Replacements in a minibinder against a CdiI immunity protein

The target is a CdiI immunity protein domain-containing protein from Actinomycetes, and the sequence used here may be one domain of it. Its site is mostly helical and mixes aromatic, polar and acidic side chains.

Target sequence: MERDSQLVRDLVAVAPGFEDLFDAHVFNEEGVLPHVFFWDVVQETVASFLGGSGTDWRVTLRFLEEQLRLDVPEVGQVVTTSFLFNLPWSDQPGYDLVDHLGPALSARFAAVRPSG

Starting design, a 94-residue minibinder: PGPPERDEEEEREERDLMGLSGDAQIDILAARARRLIRAGDPEAAELLDEAQENLELFIELFPDEPEYEENLEAAEGFLERIQELVAEFERRRQ

Predicted starting complex, target first:
């Protein structure tokens, strides 16, 4: 299994609140497209942070911190380009989620979005 | 070999990361547009308009950057595919 597709399955395993989102993704895309799924993960995580979702955003951020620290290029690309890059902008609701990124996520966020 | 040479390497790495981010956003927009079109959701038109505007801006921001030439060519090709999706959406709205 490709490492970026495994990232998706591993997230769903540790955060079962994403099961419905994953099932819808597989139905719509007839497979797993990690970059597309992780855009959906960003939206769900921000909604959870703002109190509108049943997922646990703290679990998601902790998982992604651990995954980024593995230094697997395919995993890092998905986390960076599809999750971190798509976090709210500073004038949008949920931007405060950025203050909760662990050290590895925070460093990568600063690299891909140097203006915040 | 000193710190100034690292600045050039850091700039190249940042440009590579920006290019990879652009590719991911294009793929994301295409998938979102396809989902809305399949559902007959009128928000597809707004998303496709936004995608087209963002893609045109991306092309304008990097017109003379040889490091991004392949990304720009892919973005232009994707812009053509977005235009085809818009035409398909318009037909389904009839």
């Amino acid at each position: 299994m490709e490492r970026d597709s495994q990232l998706v399955r591993d997230l769903v395993a540790v955060a079962p609140g994403f099961e419905d989102l994953f099932d819808a993704h597989v139905f719509n895309e007839e497979g797993v497209l990690p970059h597309v799924f992780f855009w959906d993960v960003v939206q769900e995580t921000v909604a959870s942070f703002l109190g509108g979702s049943g997922t646990d955003w703290r679990v998601t951020l902790r998982f992604l911190e651990e995954q980024l620290r593995l230094d697997v290029p395919e995993v890092g690309q998905v986390v960076t380009t599809s999750f971190l890059f798509n976090l709210p902008w500073s004038d949008q609701p949920g931007y405060d989620l950025v203050d909760h990124l662990g050290p590895a996520l925070s460093a990568r966020f600063a690299a891909v979005r140097p203006s915040g | 070999p000193g710190p100034p040479e690292r600045d050039e390497e850091e700039e190249r790495e940042e440009r590579d990361l920006m290019g990879l981010s652009g590719d991911a956003q294009i793929d994301i927009l295409a998938a979102r547009a396809r989902r809305l079109i399949r559902a007959g959701d009128p928000e597809a038109a707004e998303l496709l308009d936004e995608a087209q505007e963002n893609l045109e801006l991306f092309i304008e921001l990097f017109p003379d950057e040889p490091e991004y030439e392949e990304n720009l060519e892919a973005a232009e090709g994707f812009l053509e595919r977005i235009q085809e999706l818009v035409a398909e959406f318009e037909r389904r709205r009839q």

All structures and outcomes here are computed, so favorable and unfavorable describe predicted interfaces and not measured affinities.

The binder meets the site with its first helix. Binder S21, A24 and Q25 lie over target H35, T81, F85 and N86. Further along, binder I28, A31 and R32 cover target H35, V36, W39 and S82. Binder R34, R35 and R38 then reach target N28, E29 and D40. Every replacement is in the binder, and each mutant is made from the best design so far and compared with it.

The first mutant, A31T, is computed to be unfavorable. The alanine rests against target V36, and with threonine the binder can no longer be placed reliably. A branched, partly polar side chain may fit poorly against this nonpolar spot.

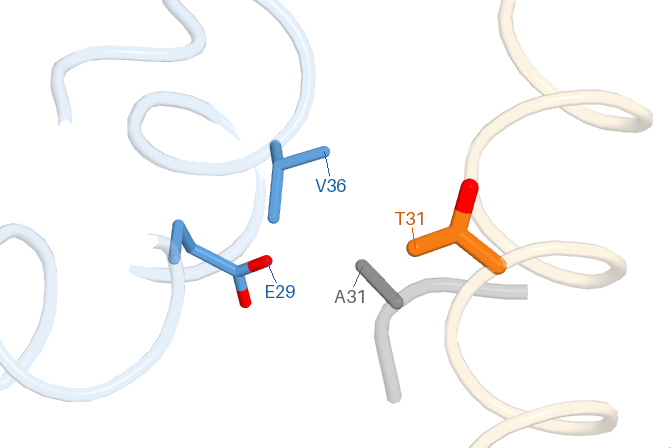
A31T beside target E29 and V36, with the old side chain gray, the new one orange and target residues blue. In every panel, a dashed line is a polar contact in that particular model; the text goes by what most predictions agree on, which may be fewer bonds.

L17W+D27M+A31L+R38Y is computed to be strongly unfavorable. Binder L17 and D27 only graze the target beforehand, while A31 meets target V36 and R38 hydrogen-bonds to the backbone of target N28. The mutant's position is uncertain. Added bulk or loss of the arginine could be responsible.

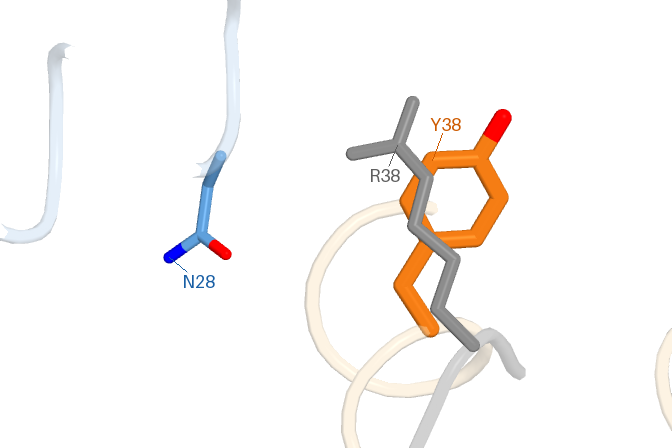
R38Y near target N28, with the mutant laid onto the earlier design's pose.

For S21P+Q25S+I28L+R32V, the computed result is strongly unfavorable, and no dependable complex emerges. The original side chains cover target H35, W39, S82 and F85, with binder Q25 hydrogen-bonding to target N86 and the backbone of target T81. Serine is probably too short for those bonds, and proline may disturb the helix.

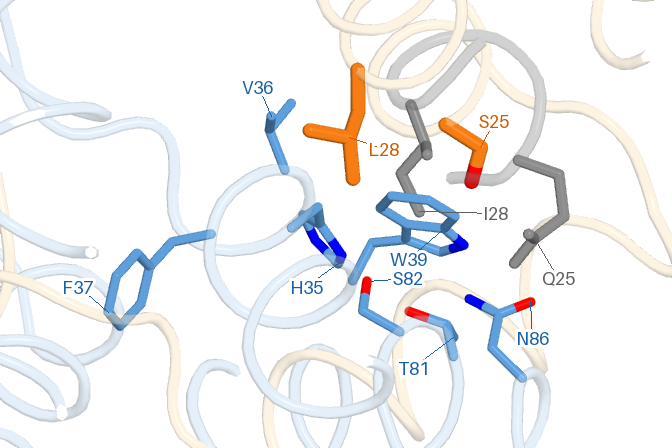
I28L and Q25S overlaid on the earlier pose, near target H35, W39, T81, S82 and N86.

S21V is computed to be favorable. Serine lies against target F85, and valine keeps that contact while also reaching target T81. Its methyl groups plausibly suit the aromatic ring and the threonine methyl better than a hydroxyl does. This mutant becomes the best design so far.

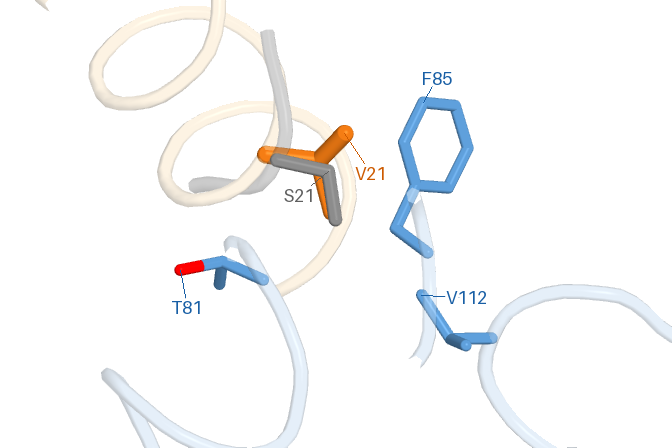
S21V with target T81, F85 and V112.

The mutant L17Y+L20V+I28K+R35Q is computed to be strongly unfavorable. In the best design so far, L17 touches target V112, L20 touches target Q77, I28 sits among target H35, W39 and S82, and R35 forms a salt bridge with target D40. The mutant has no trustworthy placement, perhaps because it puts a charge into the packed center and removes one facing an acid.

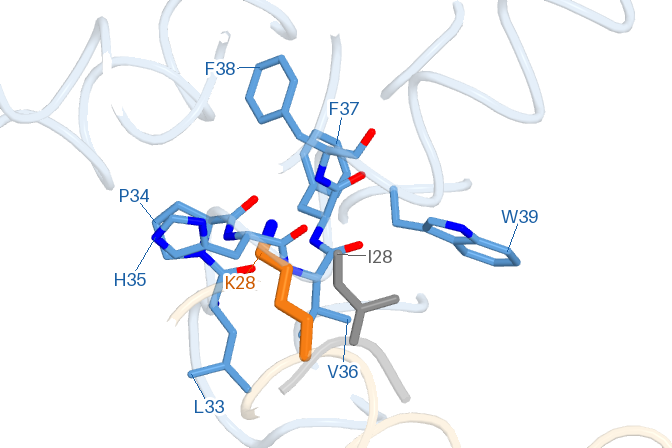
I28K superimposed on the earlier pose, near target H35, V36 and W39.

A24V+D27A+I28K+R35K is also computed to be strongly unfavorable, leaving the complex unresolved. Lysine again displaces the central isoleucine, and valine adds bulk where binder A24 meets target H35. The faint contact of D27 with target V36 and the salt bridge of R35 with target D40 are at stake too, so no single cause stands out.

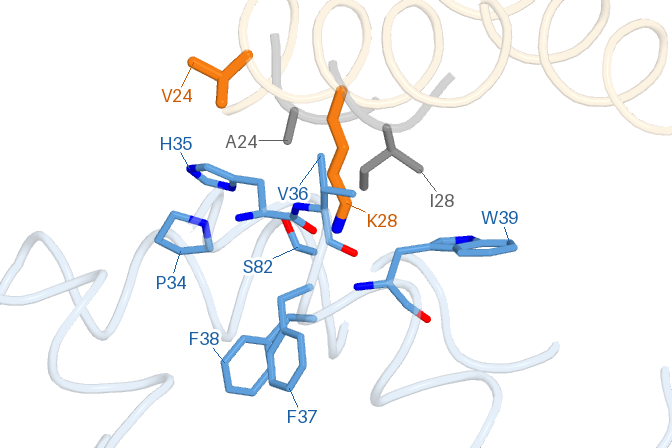
I28K and A24V laid onto the earlier pose, near target H35, V36, W39 and S82.

With V21Q+A24Y+Q25L+A31Y, the computed outcome is unfavorable by a wide margin. The new contacts cannot be read with confidence. Tyrosines may crowd target H35 and V36 where alanines fit, leucine cannot make the side-chain hydrogen bonds of binder Q25, and glutamine gives up the valine lying against target T81 and F85.

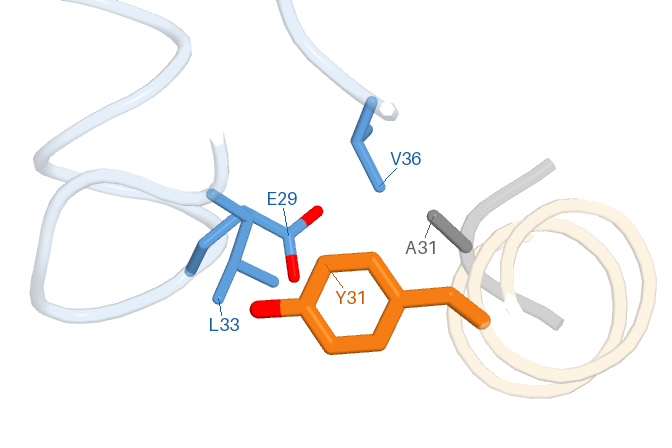
A31Y overlaid on the earlier pose, with target E29, L33 and V36.

Q25Y+I28M+R32F+R34K is computed to be strongly unfavorable. It alters both binder residues that lie on target W39, the glutamine bonded to target T81 and N86, and the arginine paired with target E29. No convincing arrangement results, which suggests that adding aromatic rings to an aromatic site is no substitute for matching its shape.

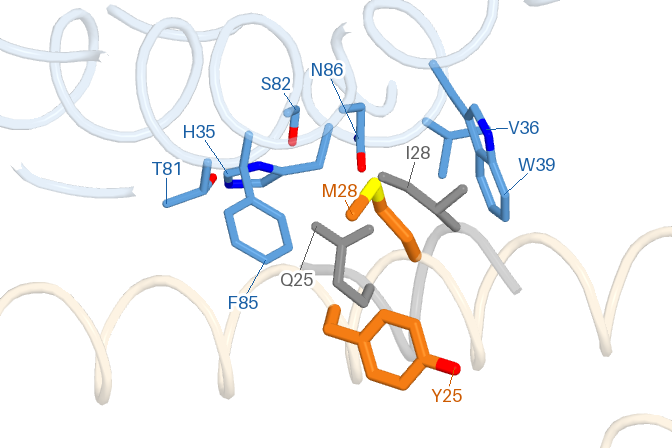
I28M and Q25Y among target H35, W39, T81, F85 and N86.

G19I is computed to be favorable and is carried forward with S21V. Neither glycine nor isoleucine holds a steady contact with the target, so the contacts do not explain the gain. Glycine is a poor helix former, and replacing it may steady the binding helix.

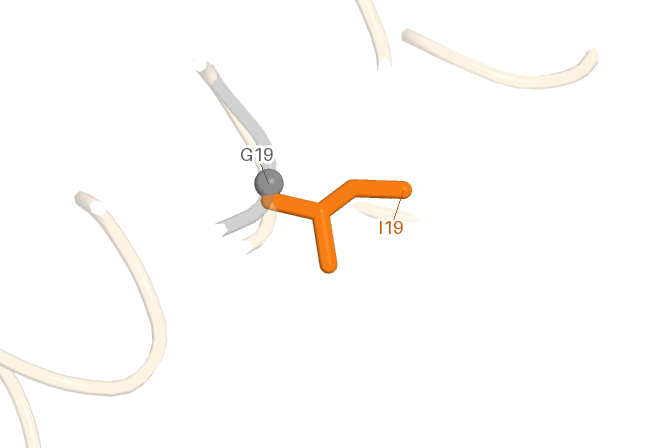
G19I, with no target residue close enough to be drawn.

The single replacement A31R is computed to be strongly unfavorable. A long, charged side chain takes the place of a methyl group against target V36, and the binder's position becomes uncertain. Although target E29 is nearby, any attraction seems insufficient to offset a poor fit.

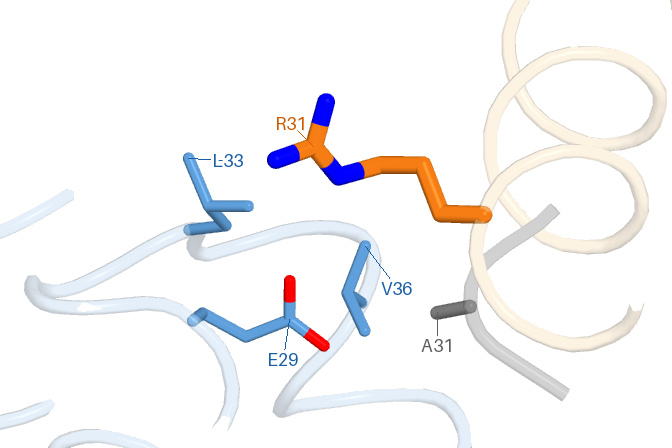
A31R with target E29, L33 and V36.

L20H+Q25V+D27Y+R34K is computed to be unfavorable. Binder H20 stays against target Q77 and adds a hydrogen bond to it, K34 keeps the salt bridge to target E29 and bonds to the backbone of target N28, and Y27 only brushes target V36, as aspartate does. V25 still touches target F85 but loses the hydrogen bonds to target T81 and N86. That loss may outweigh the additions, though it is not tested alone.

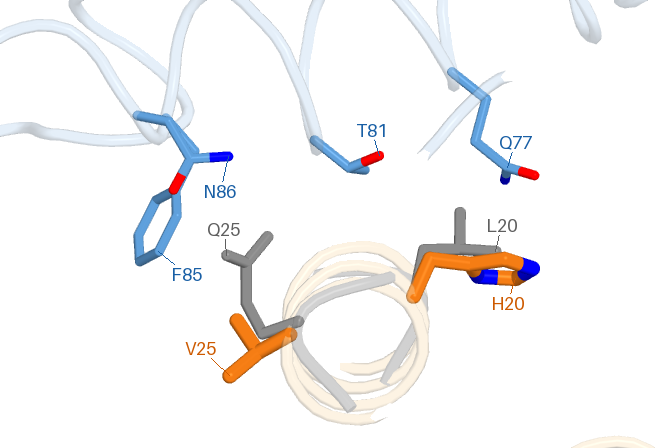
Q25V and L20H with target Q77, T81, F85 and N86.

For A24L+A31G+R34H+R38P, the computed effect is strongly unfavorable, with no reliable model of the complex. Leucine may be too large beside target H35, and glycine removes the methyl that meets target V36. The arginines reaching target E29 and N28 are gone, and both glycine and proline tend to weaken helices.

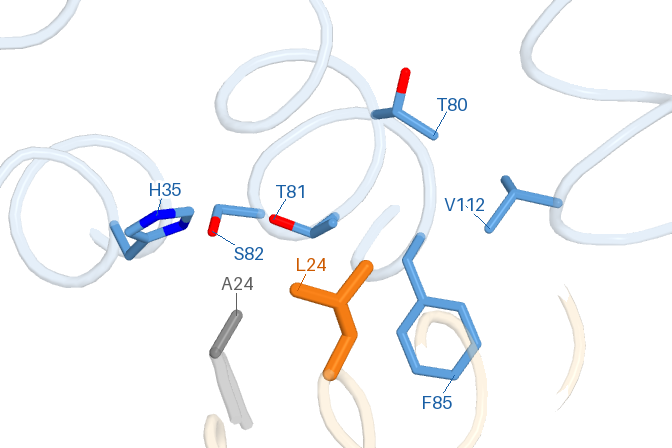
A24L superimposed on the earlier pose, near target H35, T81, S82 and F85.

A24I+D27Y+R32D+R38M is likewise computed to be strongly unfavorable, and its placement is in doubt. Larger side chains face target H35 and V36, a short acid replaces the arginine lying on target W39, and methionine cannot supply the hydrogen bond to target N28. Any of these could contribute.

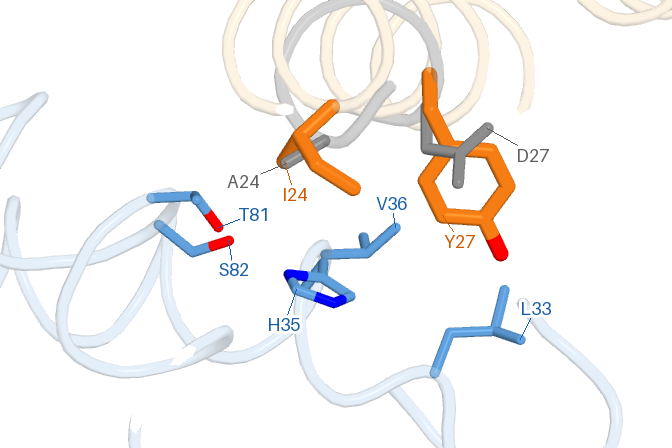
A24I and D27Y near target L33, H35, V36, T81 and S82.

G22L+D27E+F62I+V86R is computed to be strongly favorable. Where binder D27 only skims target V36, the longer glutamate packs against it, and R34 gains a hydrogen bond to the backbone of target N28. Binder positions 22 in the first helix, 62 in a loop and 86 in the third helix have no lasting target contact before or after. Leucine and glutamate favor helices more than glycine and aspartate do, which may help, but the credit cannot be divided. All four replacements join the best design so far.

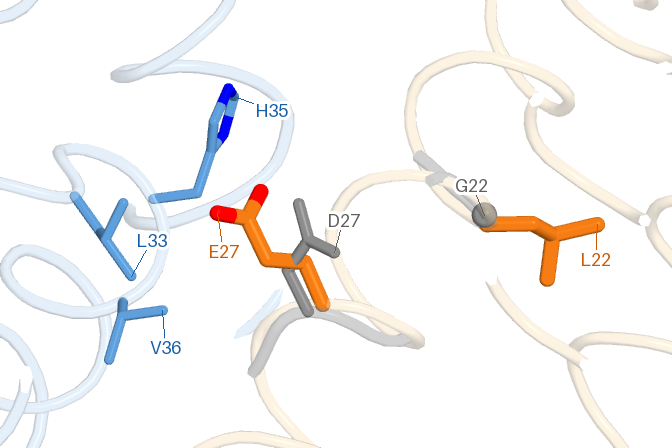
D27E and G22L with target L33, H35 and V36.

R34Q is computed to be about neutral and is not kept. Glutamine gives up the salt bridge to target E29 and the hydrogen bond to target N28, retaining only a glancing contact with the acid. Those interactions appear to add little here.

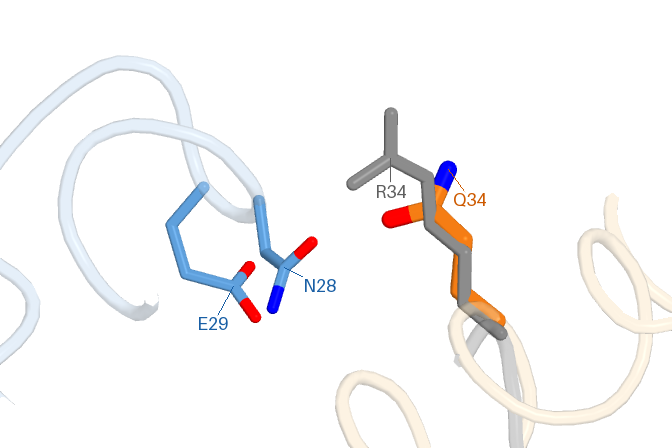
R34Q beside target N28 and E29.

P4R+R34K+A39R+A74K makes essentially no computed difference, and the best design so far stands. Lysine preserves the salt bridge to target E29 without the bond to target N28. The other replacements, in a loop and the first and third helices, form no steady target contact, so their added positive charge seems to go unused.

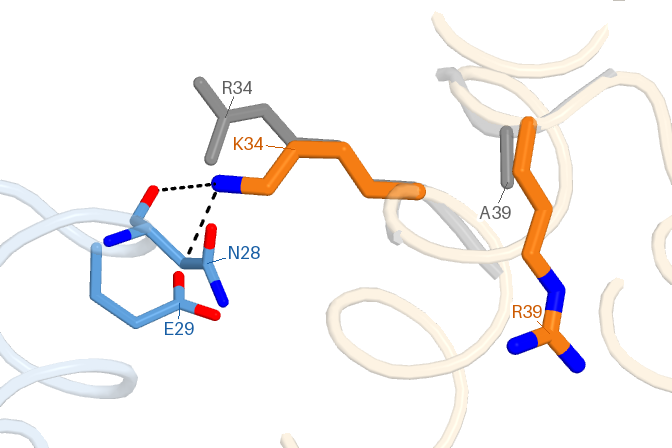
R34K and A39R with target N28 and E29.

A31L, now on its own, is computed to be unfavorable. Leucine keeps the contact with target V36 and reaches target L33, and binder I28 also comes against target V36, while R34 loses its bond to target N28. Other mutants shed that bond without penalty, so the likelier inference is that the larger side chain shifts how the helix sits. More contact need not mean a better fit.

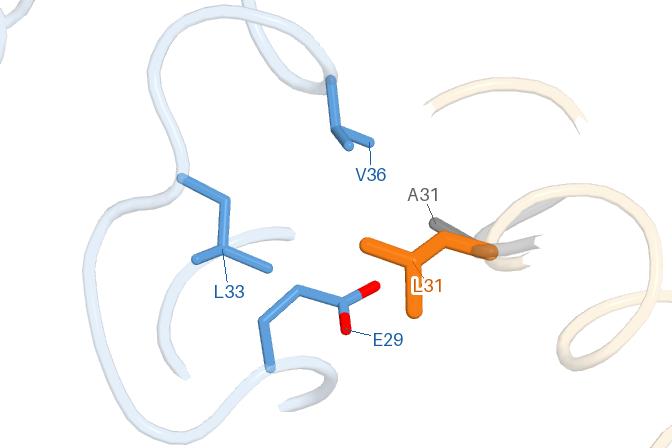
A31L with target E29, L33 and V36.

R34N is computed to be roughly neutral and is not carried forward. Asparagine loses the arginine's links to target N28 and E29 and holds no steady contact in their place, again suggesting that this position contributes little.

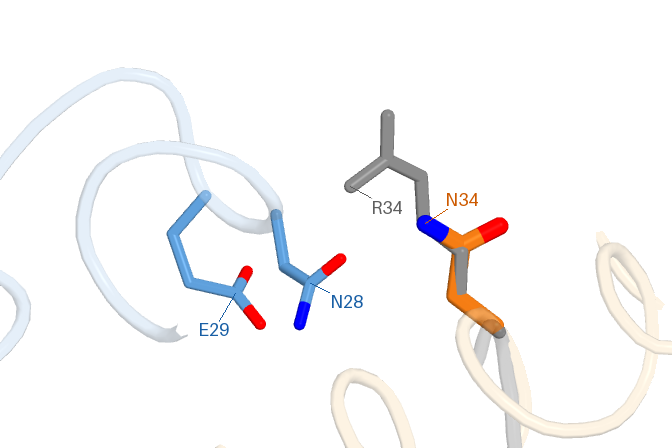
R34N beside target N28 and E29.

The best design overall carries G19I+S21V+G22L+D27E+F62I+V86R. It is computed to be strongly favorable relative to the start, and its interface is predicted with confidence.

Final design: PGPPERDEEEEREERDLMILVLDAQIEILAARARRLIRAGDPEAAELLDEAQENLELFIELIPDEPEYEENLEAAEGFLERIQELRAEFERRRQ

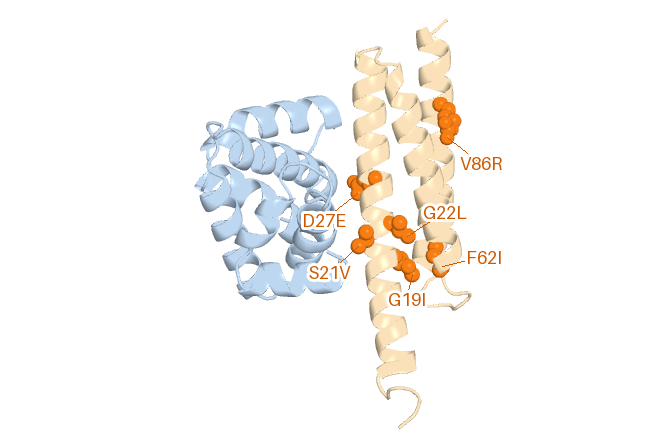
The whole final complex, with the target pale blue, the binder pale orange and side chains that differ from the start as orange spheres.

For this target, the predictions favor a closely fitted helix. At one end, they prefer valine to serine at binder position 21, against target T81 and F85, while binder L17 and L20 rest on target V112 and Q77. At binder position 31, facing target V36, they favor a small alanine, since threonine, leucine and arginine each do worse as single replacements.

The favored designs also keep a small A24 against target H35, a hydrogen-bonding Q25 at target T81 and N86, and a nonpolar I28 among target H35, W39 and S82. Binder R32 lies on target W39, R35 pairs with target D40, R38 bonds to target N28, and E27 reaches target V36. These preferences are less certain because they come only from combined replacements. Binder position 34 is tolerant despite its salt bridge.

Replacing glycines in the binding helix appears helpful even away from the target. The predictions argue against crowding the alanine positions and, more tentatively, against a charge at binder position 28 or proline within the helix. Extra positive charge outside the interface brings no evident gain.